A histidine on a helix of the target, a GIY-YIG nuclease family protein from Cytophagales, lies at the heart of the site studied here, among hydrophobic and acidic side chains. The binder is a 112-residue nanobody, and both chains are numbered sequentially, without an antibody numbering scheme. All structures and binding effects are computed, not measured.

Target sequence: MNRKGDRKKKPGEIEIQMEDVEIILGDDVVHLDKIINIVYCARCEVGYNSTIENYTIYLNKLDDILFVGQCAKCKNQVARYVETGENHSKAEVARHIRTIKKEFKVIKAKKL

Starting nanobody: EVQLVESGGGLVQAGGSLRLSCVASGIDSLSDFMAWYRQPPGNERDWVATILKESLYYADSVKGRFTVSRDNAKNTLYLQMNSLEPEDTATYYCWDILKHIWGQGTLVTVSS

Computed backbone of the complex, before any changes:
Amino acid sequence: MNRKGDRKKKPGEIEIQMEDVEIILGDDVVHLDKIINIVYCARCEVGYNSTIENYTIYLNKLDDILFVGQCAKCKNQVARYVETGENHSKAEVARHIRTIKKEFKVIKAKKL
Amino acid sequence: EVQLVESGGGLVQAGGSLRLSCVASGIDSLSDFMAWYRQPPGNERDWVATILKESLYYADSVKGRFTVSRDNAKNTLYLQMNSLEPEDTATYYCWDILKHIWGQGTLVTVSS
């Protein structure tokens, strides 16, 4: 969730919601807690022992999921990639989400 | 083994209507995240419509003519197709997005 005019999107990235992540992951949604709780923070240097919080979620141009947020311990910016674009069925779902967001963005712009 | 089975396809004249059905075989249930795609002869699969829980999305080419719906009591996803045109000729597939399962398809042929 963006609160302060955060990181600019890179080319080909779209912002997605947690519901989209769950759909892309499918059965692997059971690993979501590990994804957000086993994050590397270069500032803390304690291995993969940080939690990402206050994050925004993106789908990048390779159809990978990217969390961008803060380390729960030191508040330094951290990111967590999930390589969904390398899995054929997950990449299919990611492309579908991209299609819907493109079409729906036009429709949502008219909605209150 | 779990499969999605589409039915209701056939030959229809332009201006006509058809209703397609999609059910899961066996004991399994359709997920809350379903879509219809179609593949015209000799072409790639094209998105038609999506239902994500309570939200409905349609491709521009079918808006106002096609309606996706679901009957939870019958565990069935429907695609009501009205005002059919020859360019709607395709094999129609249902897709359980969350379970990453595609159906085998049902052929719709629209003659002029």

Initially, the nanobody's Y37 and T50 hydrogen-bond to that histidine, target H96, while W47 and W95 rest against it. Nanobody F33 and L98 meet target I23 on another helix. Each design is compared with its parent, the best sequence up to that point.

## Design 1: F33V

F33, in the nanobody's CDR1, lies against target I23. The modeled complex suggests that F33V leaves binding essentially unchanged, and the parent stays. Valine still reaches I23, now joined by nanobody L52, although nanobody H100 loses its hydrogen bonds. A smaller hydrophobic side chain appears sufficient here.

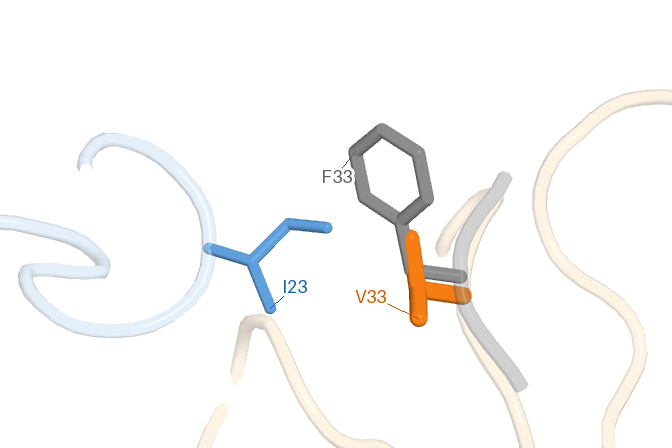
F33V beside target I23, with the old side chain gray, the new one orange and target residues blue. In every panel, a dashed line is a polar contact in that particular model; the discussion ignores those that don't recur across predictions.

## Design 2: T50W/L52V

In CDR2, T50 hydrogen-bonds to target H96 and touches target I100, while L52 has no stable partner. Introducing T50W/L52V brings a steep decline in predicted binding, and both are dropped. No reliable binding arrangement emerges. Tryptophan may be too bulky for the space beside H96, but its effect is not separated from that of L52V.

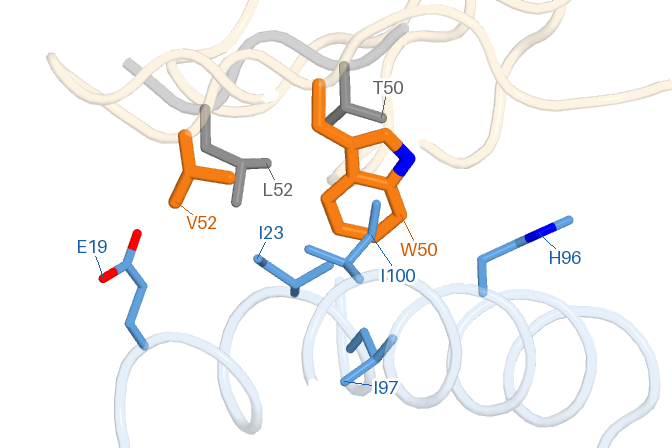
T50W/L52V with target E19, I23, H96, I97 and I100.

## Design 3: F33I

With F33I replacing the ring that contacts target I23, the target is predicted to be engaged about as well as by the parent, which is retained. Isoleucine keeps that contact, while nanobody H100 loses its hydrogen bond to the I23 backbone. As with valine, aromaticity seems dispensable.

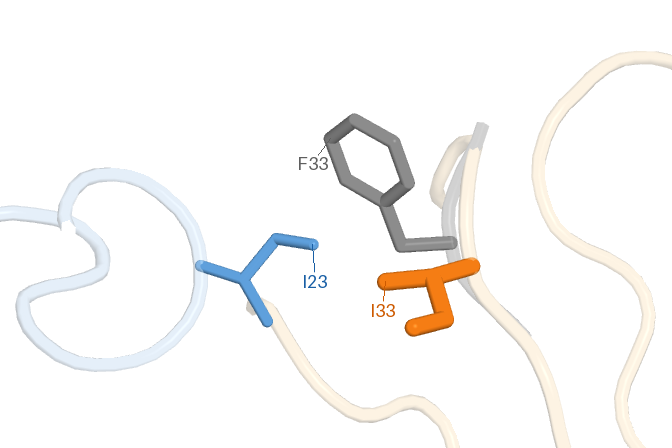
F33I beside target I23.

## Design 4: L52R/E54D

Neither L52 nor E54 in CDR2 contacts the target consistently. The model suggests that L52R/E54D tightens binding, and this design becomes the parent. R52 forms salt bridges with target E19 and D20, and nanobody F33 now reaches target I100. D54 remains unengaged, so a positive charge facing the acidic pair is the likelier source of the gain.

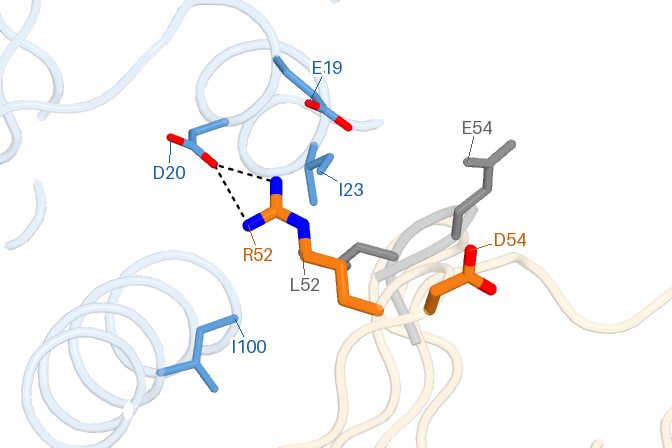
L52R/E54D with target E19, D20, I23 and I100.

## Design 5: T50I/L98I

Nanobody T50 hydrogen-bonds to target H96, and L98 in CDR3 leans on target I23. T50I/L98I produces a large drop in expected binding and is discarded. The model cannot place this nanobody with confidence. Both replacements tried for T50 remove its hydroxyl and add bulk, suggesting a need for a small polar residue, though neither is tested alone.

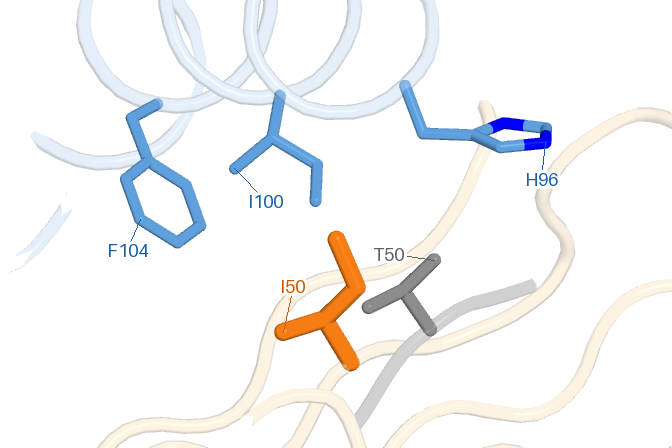
T50I with target H96, I100 and F104.

## Design 6: L98F

L98F changes the CDR3 leucine resting on target I23. With it in place, modeled engagement is better than the parent's, and the substitution is carried forward. Phenylalanine retains the I23 contact, and nanobody L56 gains one with target K108. The ring may cover I23 more fully, though the contacts do not establish this.

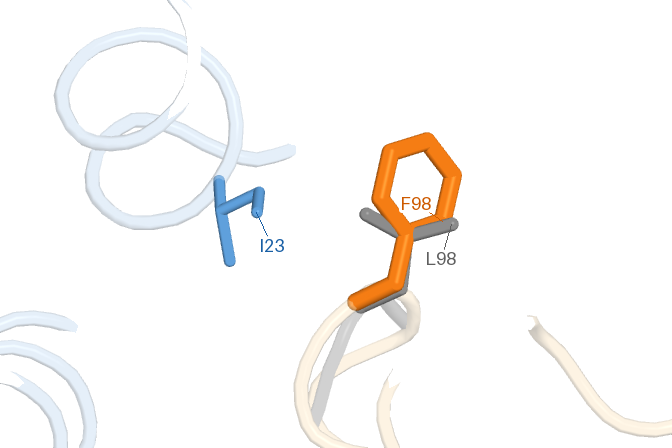
L98F beside target I23.

## Design 7: S55T/F98R

S55 in CDR2 only grazes target K105 and V106, while F98 sits on target I23. The modeled complex indicates that S55T/F98R strengthens binding, making this the new parent. R98 keeps the I23 contact and adds a salt bridge to target E19, which nanobody D32 also approaches despite their like charges. T55 has no lasting contact. Arginine plausibly suits this border between hydrophobic and acidic surface, but the substitutions are not separated.

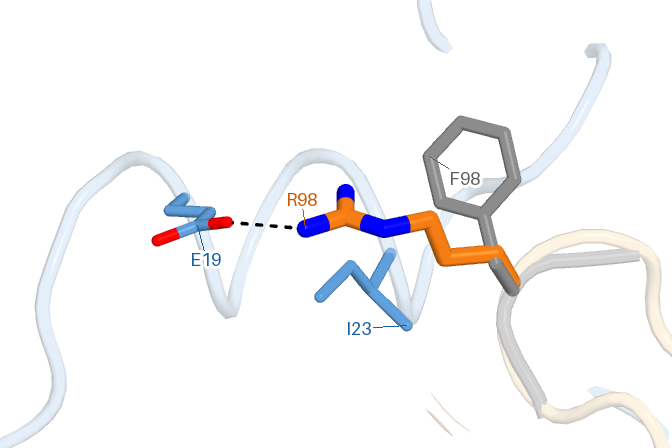
F98R with target E19 and I23.

## Design 8: F33N/A35L

In this parent, nanobody F33 spans target I23, H96, I97 and I100, and A35 just brushes H96. Introducing F33N/A35L sharply reduces predicted binding, so the parent stands. N33 makes only a marginal contact with I23, L35 presses against H96, and nanobody W47 loses target T99. Lost hydrophobic cover, crowding at the histidine, or both could be responsible.

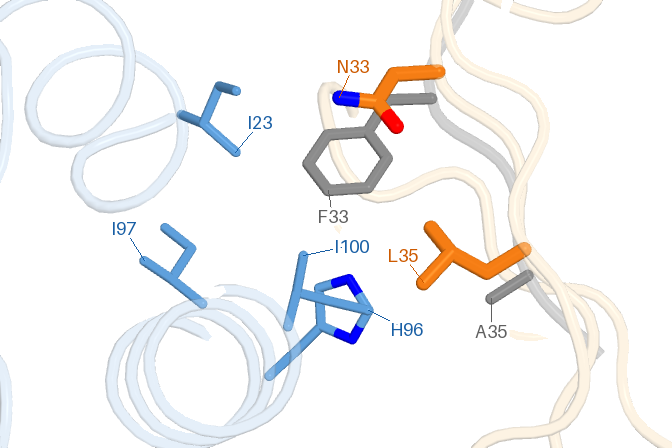
F33N/A35L with target I23, H96, I97 and I100.

## Design 9: R52E/K53S

The parent's R52 and K53 form salt bridges with target D20 and E19, respectively. With R52E/K53S, the target is predicted to be held less well, and the pair is rejected. Both bridges disappear, and E52 puts a negative charge near E19. Repulsion probably adds to the lost attraction.

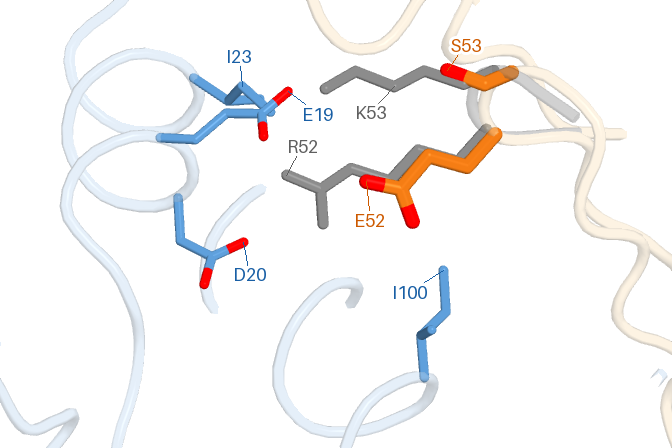
R52E/K53S with target E19, D20, I23 and I100.

## Design 10: R52L

R52L restores the original leucine in place of the arginine paired with target D20. The model suggests looser binding, and R52 is kept. Leucine finds no consistent partner. This reversion isolates position 52 and supports arginine as a source of the predicted gain in design 4.

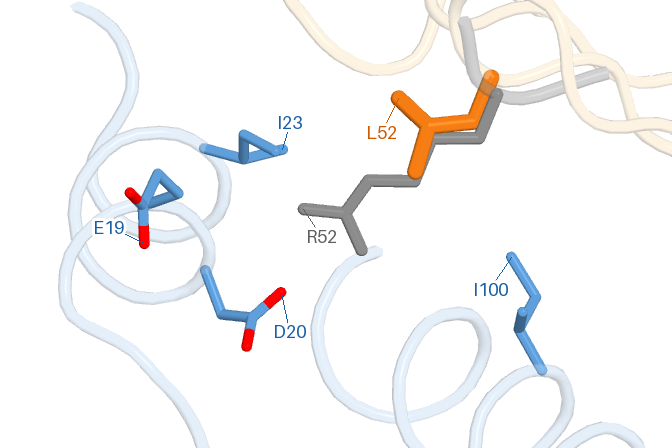
R52L with target E19, D20, I23 and I100.

## Design 11: A35T/Y57H

Nanobody A35 lies at the edge of contact with target H96, and Y57 in CDR2 rests on target I100. A35T/Y57H lowers computed binding and is not adopted. Yet T35 hydrogen-bonds to H96, and H57 touches both I100 and F104 of the target. These added contacts do not explain the decline.

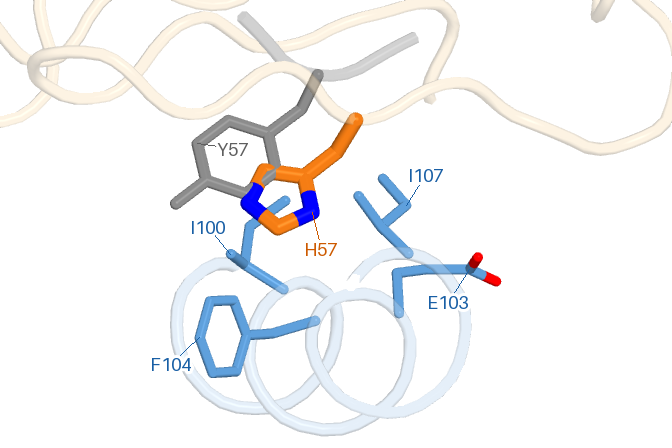
Y57H with target I100, E103, F104 and I107.

## Design 12: W95S

W95 in CDR3 covers target E92, V93 and H96. With W95S in place, predicted engagement falls below that of the parent, which is retained. Serine makes no persistent contact, and nanobody W47 also loses H96. The large indole probably both buries this stretch of helix and supports neighboring contacts.

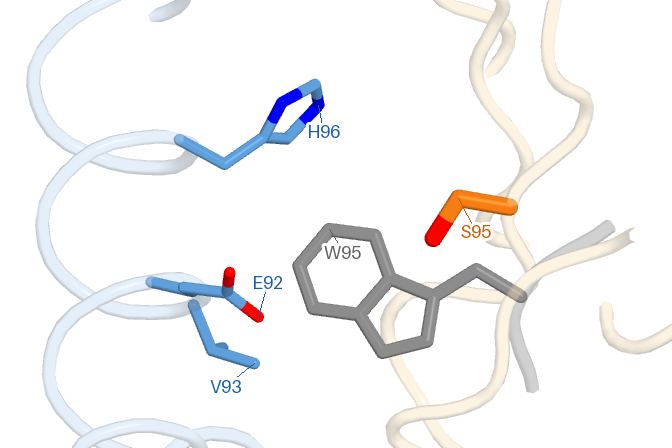
W95S with target E92, V93 and H96.

## Design 13: R52T/Y57L

Nanobody R52 pairs with target D20, and Y57 contacts target I100. The modeled complex suggests that R52T/Y57L weakens binding, so neither is kept. L57 reaches target I100 and I107, but T52 is unengaged, and nanobody K53 and R98 lose their bridges to target E19. Lost charge pairing fits the other replacements of R52, leaving the effect of Y57L uncertain.

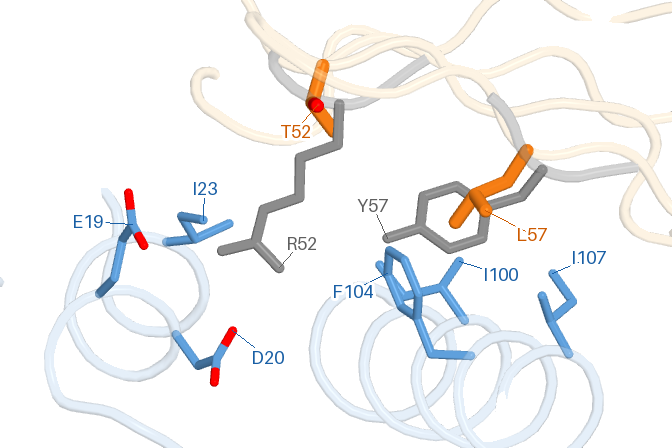
R52T/Y57L with target E19, D20, I23, I100, F104 and I107.

## Design 14: R98T

Nanobody R98 bridges to target E19 and lies along target I23. Introducing R98T gives no clear shift in predicted binding, and the parent stays. Threonine forms no salt bridge and only skims I23, but nanobody D32 is no longer close to E19. Relief of that repulsion may offset the loss; in any case, the R98 bridge appears dispensable.

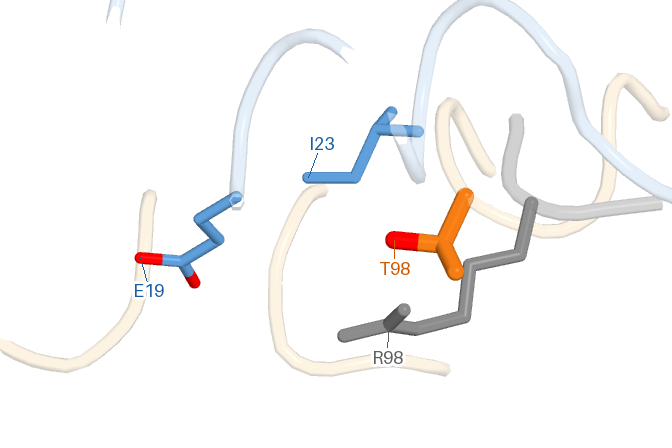
R98T with target E19 and I23.

## Design 15: K53R/R98Y

Nanobody K53 and R98 both pair with target E19, and R98 also touches target I23. With K53R/R98Y, modeled engagement is poorer, and the parent is retained. R53 keeps its bridge, nanobody R52 and K63 gain bridges to target E19 and E103, respectively, and Y98 contacts only I23. Since threonine is tolerated at 98, the missing charge alone is an insufficient explanation.

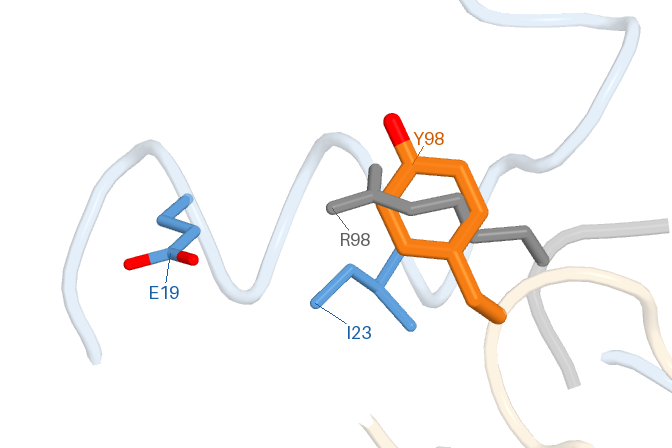
R98Y with target E19 and I23.

## Design 16: R98K/H100I

In CDR3, R98 contacts target E19 and I23, while H100 hydrogen-bonds to target S89 and the I23 backbone and nestles against K90 and V93. The model indicates that R98K/H100I loosens binding, and the pair is set aside. K98 touches I23 without bridging to E19, nanobody I100 scarcely reaches S89, and nanobody W102 loses its hydrogen bond to target E92. Losing the histidine's contacts is a plausible cause, though it is not isolated.

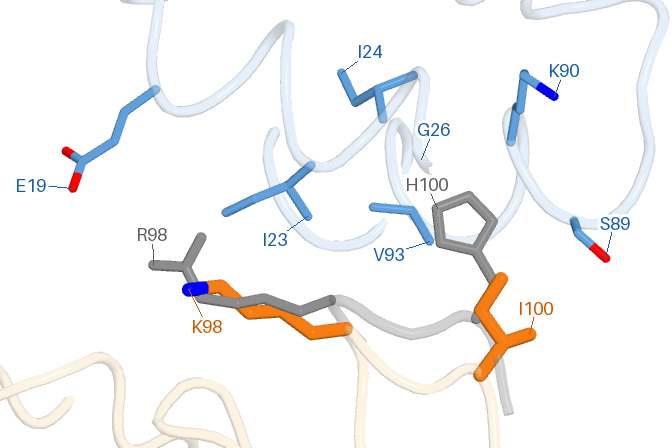
R98K/H100I with target E19, I23, I24, G26, S89, K90 and V93.

## Design 17: R98L/H100F

R98L/H100F replaces the arginine bridging to target E19 and the histidine bonded to target I23 and S89. Predicted binding declines, and the parent stands. L98 keeps the I23 contact, and F100 lies against target G26, S89, K90 and V93 without hydrogen bonding. A nonpolar ring may be an incomplete substitute for histidine, but leucine, predicted to trail phenylalanine at 98, could also contribute.

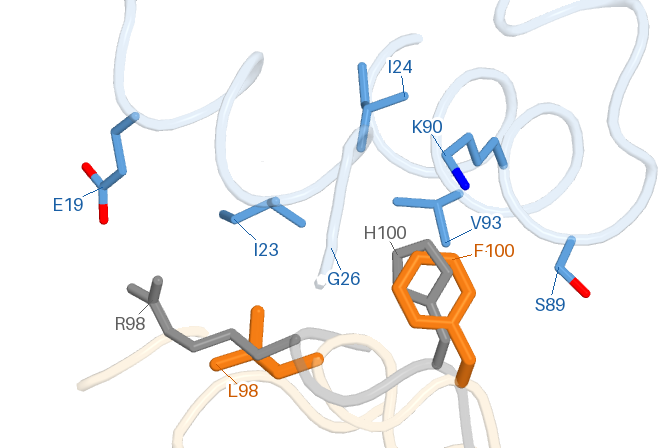
R98L/H100F with target E19, I23, I24, G26, S89, K90 and V93.

## Design 18: K53R

K53 in CDR2 forms a salt bridge with target E19. With K53R alone, the target is expected to be engaged about as well as by the parent, so lysine stays. The bridge persists, and nanobody R52 also reaches E19. Either positive side chain seems to serve, which points to R98Y as the likelier liability in design 15.

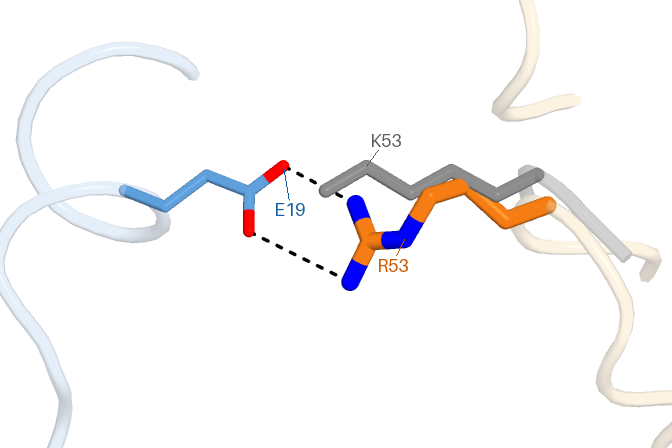
K53R beside target E19.

## What the target favors

Design 7 is the best overall, differing from the start by L52R/E54D/S55T/L98R. Its interface is modeled with confidence, and its predicted binding is far better than that of the starting nanobody.

Final nanobody: EVQLVESGGGLVQAGGSLRLSCVASGIDSLSDFMAWYRQPPGNERDWVATIRKDTLYYADSVKGRFTVSRDNAKNTLYLQMNSLEPEDTATYYCWDIRKHIWGQGTLVTVSS

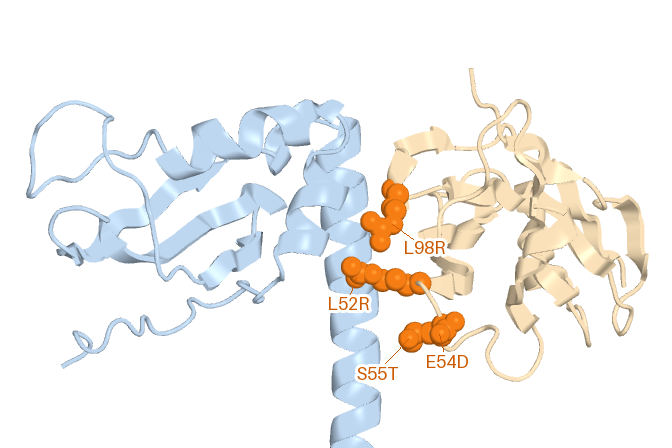
The whole final complex, with the target pale blue, the nanobody pale orange and side chains that differ from the start as orange spheres.

The predictions favor a close-fitting surround for target H96 and its hydrophobic neighbors. Nanobody W95 supplies a large aromatic face, supported by W47, while Y37 and T50 provide hydrogen bonds. Position 33 suits a hydrophobic residue, with valine and isoleucine matching phenylalanine in the starting background. Small residues at 35 and 50, tyrosine at 57 and a hydrogen-bonding histidine at 100 are best retained, although the evidence comes only from paired substitutions.

Opposite target E19 and D20, the predictions favor positive charge, most clearly arginine at nanobody position 52, with lysine or arginine at 53. Position 98, beside target I23, accepts arginine or threonine about equally. The changes to avoid are a neutral or acidic residue at 52, a small one at 95 and probably tyrosine at 98, along with added bulk beside target H96.